The target is the cyclin-dependent kinases regulatory subunit.

Target sequence: MSGRPEVNYSDKYYDSEFEYRHVIITPEMIKMLPKDETHLTGEPRPLLSEFQWRSMGVQQSRGWEHYLWHKPSPEVLLFRRPINYQQMIDAQQAAQAQIVAPMQ

Starting minibinder: SELEEEFYRLQRQLTTEEGVIQPLMAHLKLSFAGADPEKRRRILEEYIAWLKELLAEQEAAAQ

All structures and changes in binding described here come from prediction, not measurement.

## Variant 1: V20F

Should V20F be made, recognition of the target is predicted to stay about the same. Binder V20, in helix 2, only grazes target L68. Phenylalanine offers more hydrophobic surface, but the variant has no reliable pose, so we can't tell whether the ring uses it. The starting design remains the reference, meaning the best design so far.

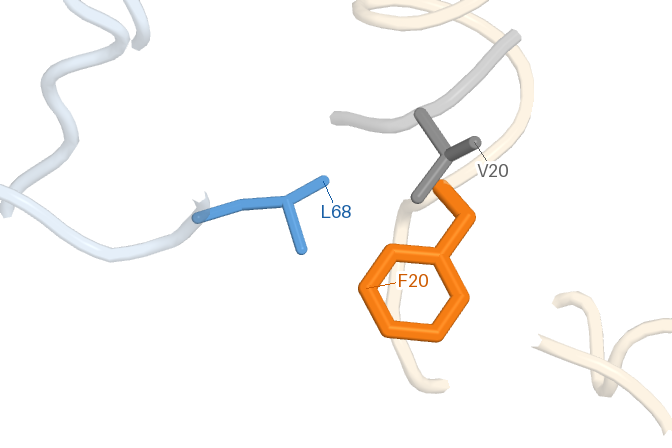
V20F beside target L68, with the old side chain in gray, the new one in orange and target residues in blue. Only one of the repeated predictions is pictured each time, with dashes for its possible hydrogen bonds; the text counts only contacts that most of the models share.

## Variant 2: H27F

With H27F, predicted binding improves greatly. The helix 2 histidine lies against target H22, H70 and V76. Phenylalanine keeps those partners and adds target I24, while binder E18 gains contact with target Y14. A nonpolar ring probably suits the isoleucine and valine better, with no polar nitrogens to bury. This becomes the reference.

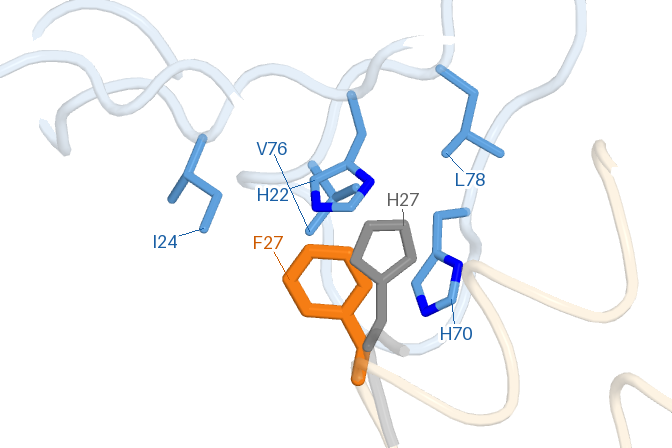
H27F among target H22, I24, H70, V76 and L78.

## Variant 3: E18S/E53Q

Mutant E18S/E53Q shows diminished binding in the prediction. In helix 2, binder E18 rests against target Y14 and D15, whereas the short serine just brushes D15 and Y20. In helix 3, glutamine turns the salt bridge from E53 to target K71 into a hydrogen bond. Lost packing or lost charge pairing could be responsible, and neither mutation is kept.

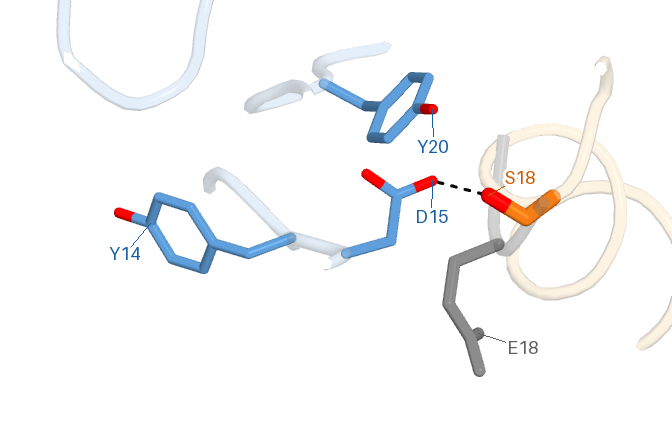
E18S with target Y14, D15 and Y20.

## Variant 4: E17K/E18Q/F27L/E53K

Assessed against the target, E17K/E18Q/F27L/E53K is predicted to bind far less strongly than the reference. No trustworthy pose emerges, so only the old contacts can guide us. Binder E17, in the loop before helix 2, pairs with target R80, as E53 does with target K71, and lysines would make both pairs repulsive. Binder E18 also loses its charge and F27 its ring. The blame can't be apportioned, and the set is dropped.

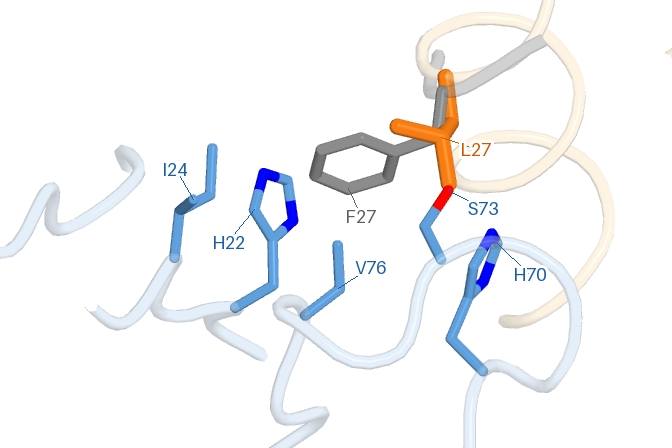
F27L, with the variant laid onto the earlier design's pose, near target H22, I24, H70 and V76.

## Variant 5: E18P/L24F/F27M/E53R

Against the target, the E18P/L24F/F27M/E53R form is expected to perform worse than the reference. On the binder, P18 only skims target Y13, D15 and Y20, and F24 loses the leucine's faint contact with target H70. M27 keeps target I24 and V76 but trades H22 and H70 for S73 and E75. R53 finds no stable partner, unsurprisingly for a positive charge replacing the partner of target K71. Any of these may contribute, and none is retained.

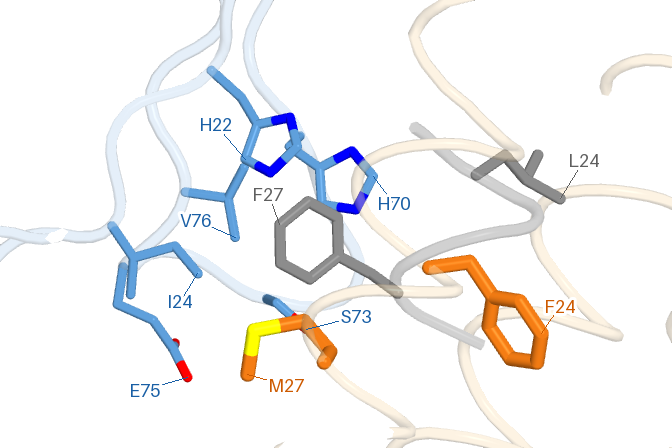
F27M and L24F with target H22, I24, H70, S73, E75 and V76.

## Variant 6: G19A

Should G19A be made, modelled recognition deteriorates sharply. Binder G19, in helix 2, hydrogen-bonds through its backbone to target Y67, and with alanine the complex can't be placed with confidence. Alanine usually stabilizes a helix, but this backbone probably comes so close to the target that even a methyl group doesn't fit. Glycine stays.

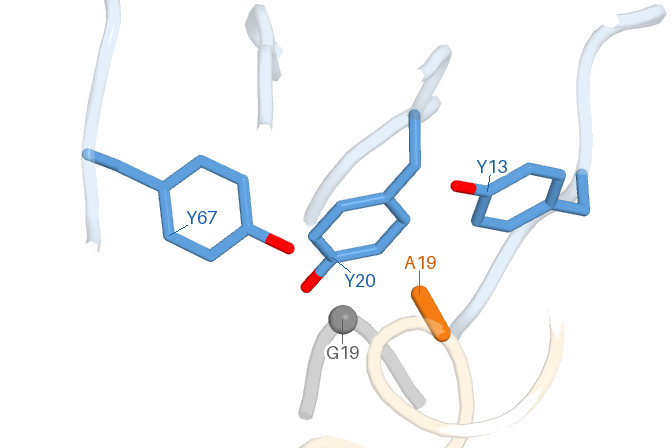
G19A with target Y13, Y20 and Y67.

## Variant 7: E17D/E18P

With E17D/E18P, computed binding weakens. Binder E17 lies against target Y20 and forms a salt bridge with R80, at the price of sitting near the negative D15. The shorter aspartate keeps only that like-charge approach. Next door, binder P18 touches target D15 but gives up Y14. Either loss could matter, and the reference is unchanged.

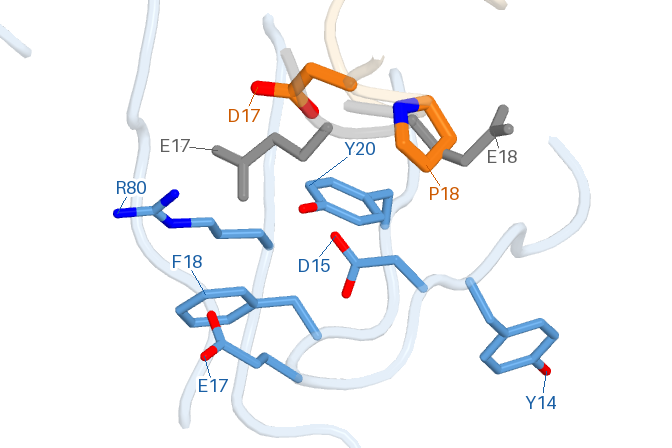
E18P and E17D with target Y14, D15, Y20 and R80.

## Variant 8: E17L

For mutant E17L, target binding is predicted to diminish. Leucine removes the negative charge near target D15, but also loses the R80 salt bridge and the Y20 contact, with nothing lasting in their place. In this reference, the glutamate's favorable contacts seem to outweigh its repulsion, and it stays.

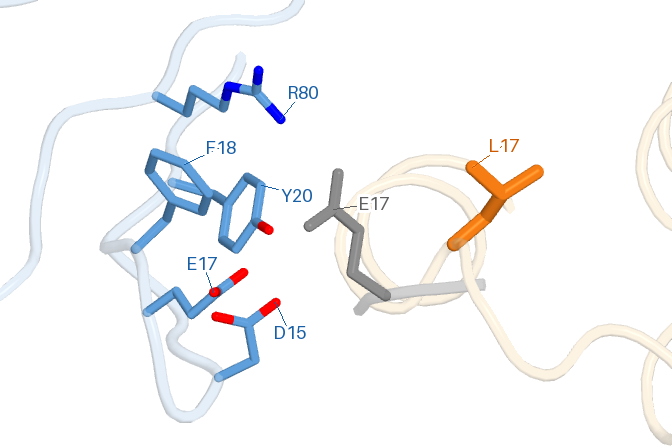
E17L with target D15, Y20 and R80.

## Variant 9: E18I/E53R

The E18I/E53R variant is predicted to bind much less strongly than the reference, and its pose is uncertain. Arginine can't replace the salt bridge to target K71, and a β-branched isoleucine may sit poorly against target Y14 and D15. E53R was also in variant 5, which lost less, so it may not explain the whole drop. Both mutations are discarded.

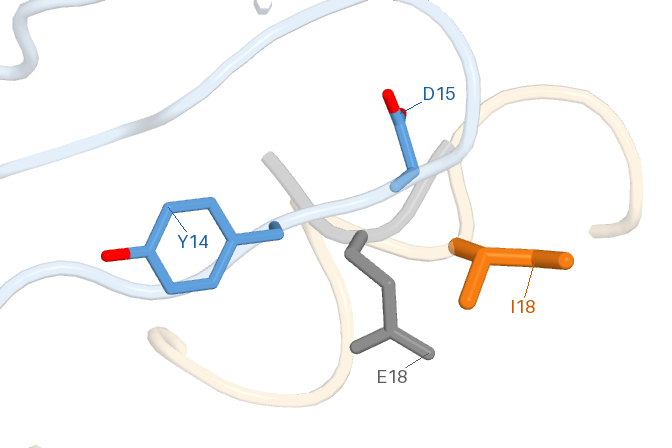
E18I, with the variant laid onto the earlier design's pose, beside target Y14 and D15.

## Variant 10: E17W

The E17W form performs worse than the reference in the model. The tryptophan reaches target L68, but the glutamate's contacts with Y20 and R80 are gone. As with leucine, a hydrophobic side chain apparently doesn't repay that loss, even when it finds a partner. Binder E17 is retained.

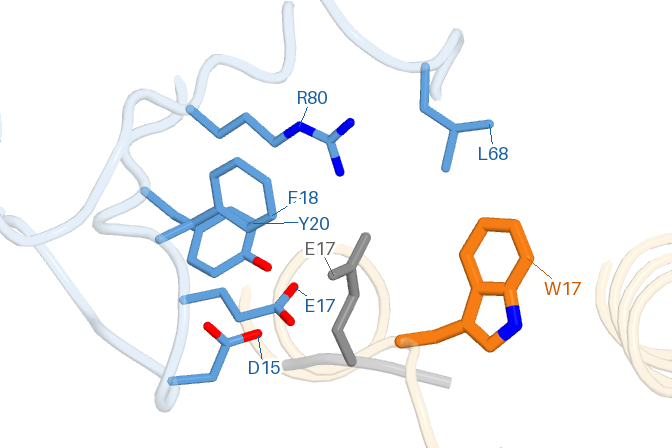
E17W with target D15, Y20, L68 and R80.

## Variant 11: W50Y/E57A

Should W50Y/E57A be made, recognition is expected to improve. Binder W50, in helix 3, lies along target L68, H70, K71 and P72. Tyrosine lets go of L68, keeps the rest and adds a hydrogen bond to the backbone of target W69. Binder position 57 has no persistent contact before or after. The tyrosine is the likelier cause, although alanine could help by stabilizing the helix. Both enter the new reference.

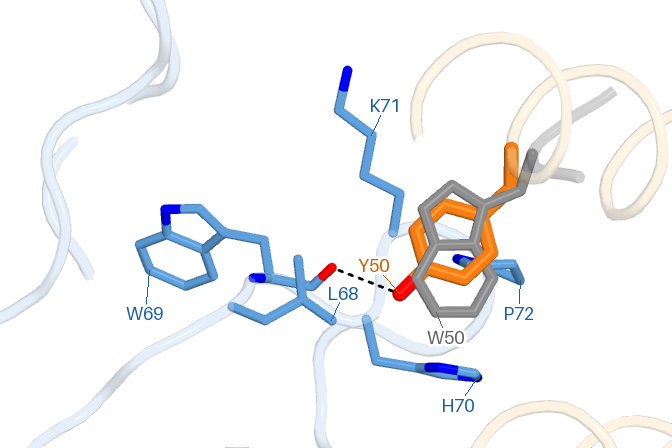
W50Y with target L68, W69, H70, K71 and P72.

## Variant 12: L24I/Y47G

With L24I/Y47G, predicted binding weakens drastically, and no dependable pose remains. Binder L24 has only marginal contact with target H70, but Y47, in helix 3, hydrogen-bonds to H70 and lies against both it and P72. Glycine removes that whole side chain and tends to loosen helices. It is the main suspect, though not tested alone. Neither change goes forward.

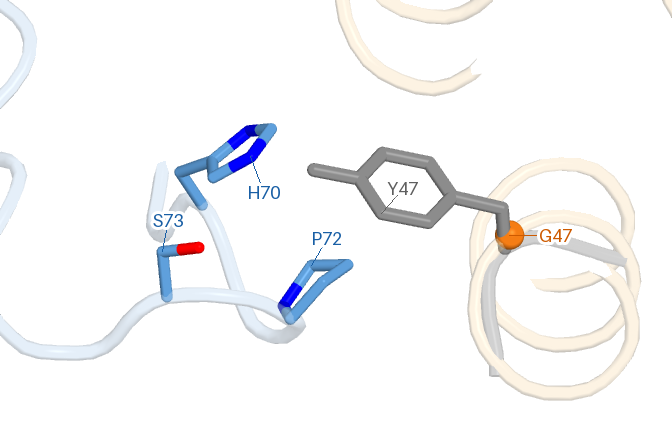
Y47G, with the variant laid onto the earlier design's pose, near target H70, P72 and S73.

## Variant 13: A26I/E46D

Mutant A26I/E46D leaves computed binding about where it was. In helix 2, isoleucine reaches target H22, where alanine had no regular contact. In helix 3, binder position 46 grazes target P72 with either acid. The added contact brings no evident net gain, so the reference stands.

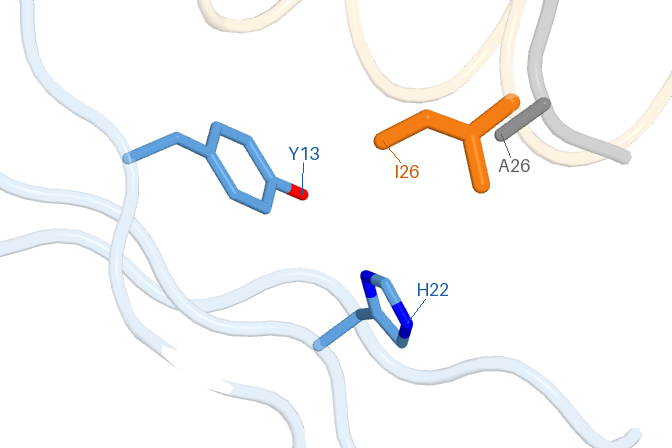
A26I with target Y13 and H22.

## Variant 14: L24T/L30K

The L24T/L30K variant is expected to bind more strongly than the reference. Both positions are in helix 2. Binder T24 brushes target H70 as leucine did, K30 gains a light touch on target I24, and F27 loses its contact with H70. These shifts don't explain the gain, though polar side chains may suit the edge of the interface better than leucines. Both are carried forward.

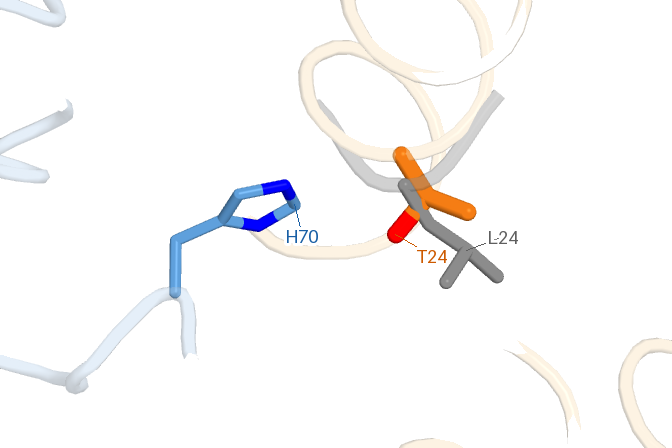
L24T beside target H70.

## Variant 15: T15E/E17D/E46D/Q58R

The T15E/E17D/E46D/Q58R form is predicted to outperform the reference. Binder positions 15, in the loop, and 58, in helix 3, have no consistent target contact, and D46 still skims target P72. Binder D17 puts a like charge near target D15, and Y50 loses its hydrogen bond to target W69, so the contacts don't account for the improvement.

In the reference, however, binder E17 already does no more than graze target D15. Without an R80 salt bridge to lose, shortening it may cost less than in variant 7. The whole set joins the reference.

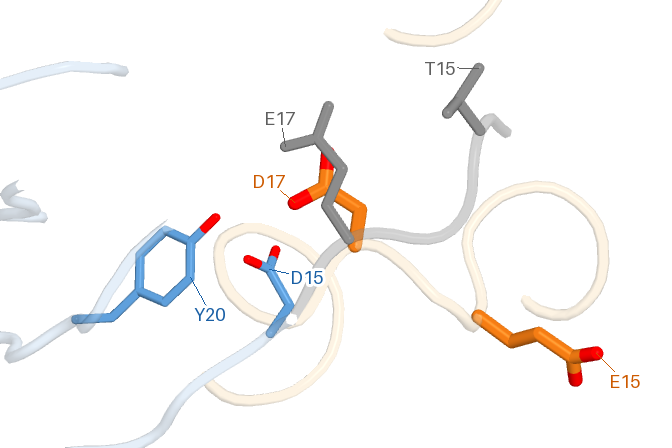
E17D and T15E with target D15 and Y20.

## Variant 16: E18P/Q22T

Should E18P/Q22T be made, predicted recognition deteriorates severely. In the reference, binder E18 lies against target Y14, D15 and Y20, and Q22, about a turn along helix 2, rests on target Y13. The variant has no credible pose. Shortening both side chains may leave this tyrosine-rich patch poorly covered, but their effects can't be separated here. The pair is rejected.

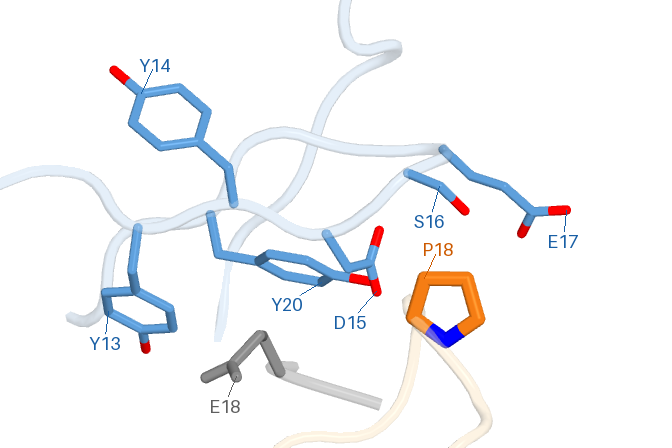
E18P, with the variant laid onto the earlier design's pose, near target Y13, Y14, D15 and Y20.

## Variant 17: V20I

With V20I, modelled binding holds steady. Isoleucine makes the same glancing contact with target L68 as valine. Together with V20F, this suggests that extra hydrophobic bulk at binder position 20 buys little. Valine stays.

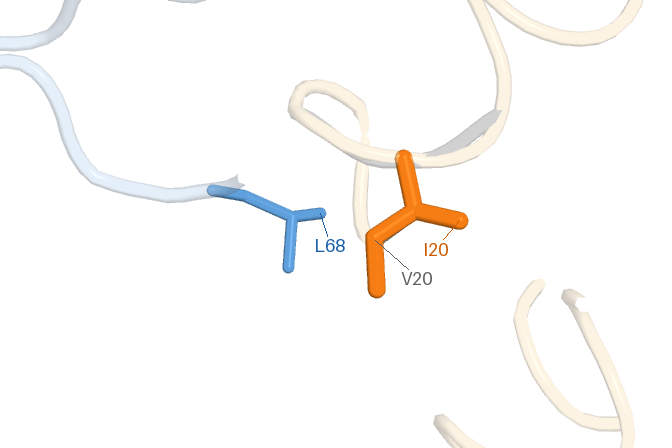
V20I beside target L68.

## Variant 18: T16N/E18P

In mutant T16N/E18P, predicted binding is roughly preserved. Binder N16, in the loop, loses the threonine's slight contact with target D15. Binder P18 keeps D15 but not Y14 or Y20, and D17 no longer sits close to D15. Relief of that repulsion may offset the lost packing, and proline is often tolerated near the start of a helix. The reference is unchanged, but the result casts suspicion on Q22T in variant 16.

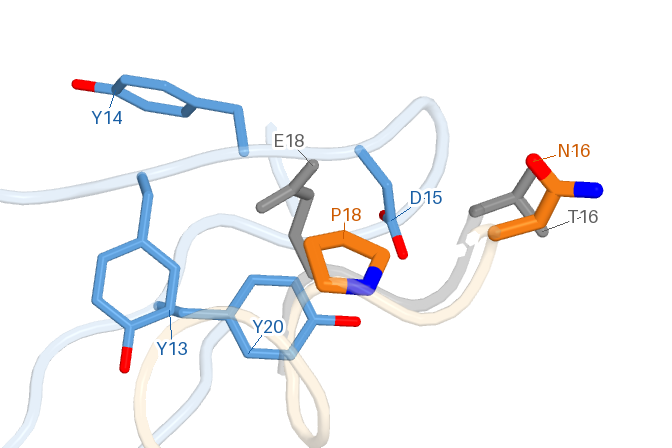
E18P and T16N with target Y13, Y14, D15 and Y20.

## Variant 19: Q22T/A26I

The Q22T/A26I variant is computed to bind far less strongly than the reference, and the binder sits differently. Its T22 leaves target Y13 and hydrogen-bonds to H70, while I26 has no stable contact. Binder G19 swaps its backbone hydrogen bond to target Y67 for bonds to Y20 and R80, I21 takes over Y13, and E18 loses Y14. New hydrogen bonds needn't mean a better fit. Since A26I was tolerated in variant 13, Q22T is again the likelier culprit, perhaps because threonine is too short to hold Y13. Neither is kept.

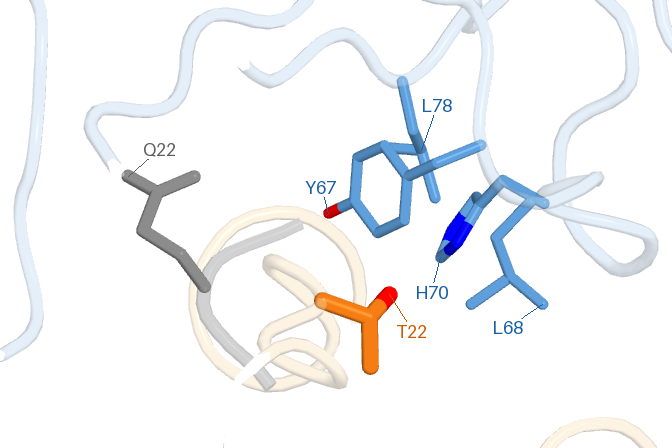
Q22T, with the old binder laid onto the new pose, near target Y67, L68, H70 and L78.

## What the predictions favor

The best design is variant 15, carrying T15E/E17D/L24T/H27F/L30K/E46D/W50Y/E57A/Q58R. It is predicted to bind far better than the start, and its modelled interface is confident.

Final sequence: SELEEEFYRLQRQLETDEGVIQPTMAFLKKSFAGADPEKRRRILEDYIAYLKELLAAREAAAQ

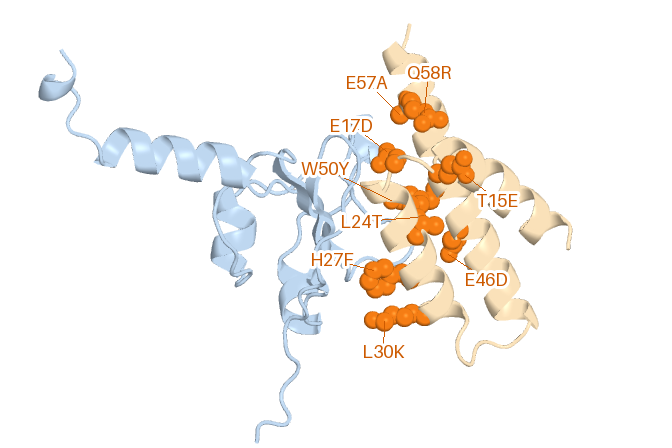
The final complex, with the target in pale blue, the binder in pale orange and side chains that differ from the start as orange spheres.

On binder helix 2, the predictions favor phenylalanine at 27 against target H22, I24 and V76, the clearest gain from a single mutation. They favor glycine at 19, whose backbone bonds to target Y67, and glutamine at 22 against Y13. Binder P23, never varied, sits against target Y13 and L78. Glutamate at 18 covers target Y14, D15 and Y20, although proline is tolerated alongside T16N.

On helix 3, they favor tyrosines at 47 and 50 against the target's H70–P72 loop, and glutamate at 53 paired with K71. The unvaried binder L54 meets target L68. At the margins, an acidic residue at binder 17 and polar ones at 24 and 30 fare well, while extra bulk at 20 or 26 shows no benefit.

The single mutations argue against even a small side chain at 19, and against hydrophobic replacements at 17 while it pairs with target R80. The combined ones suggest, less firmly, avoiding threonine at 22, glycine at 47 and a positive charge at 53.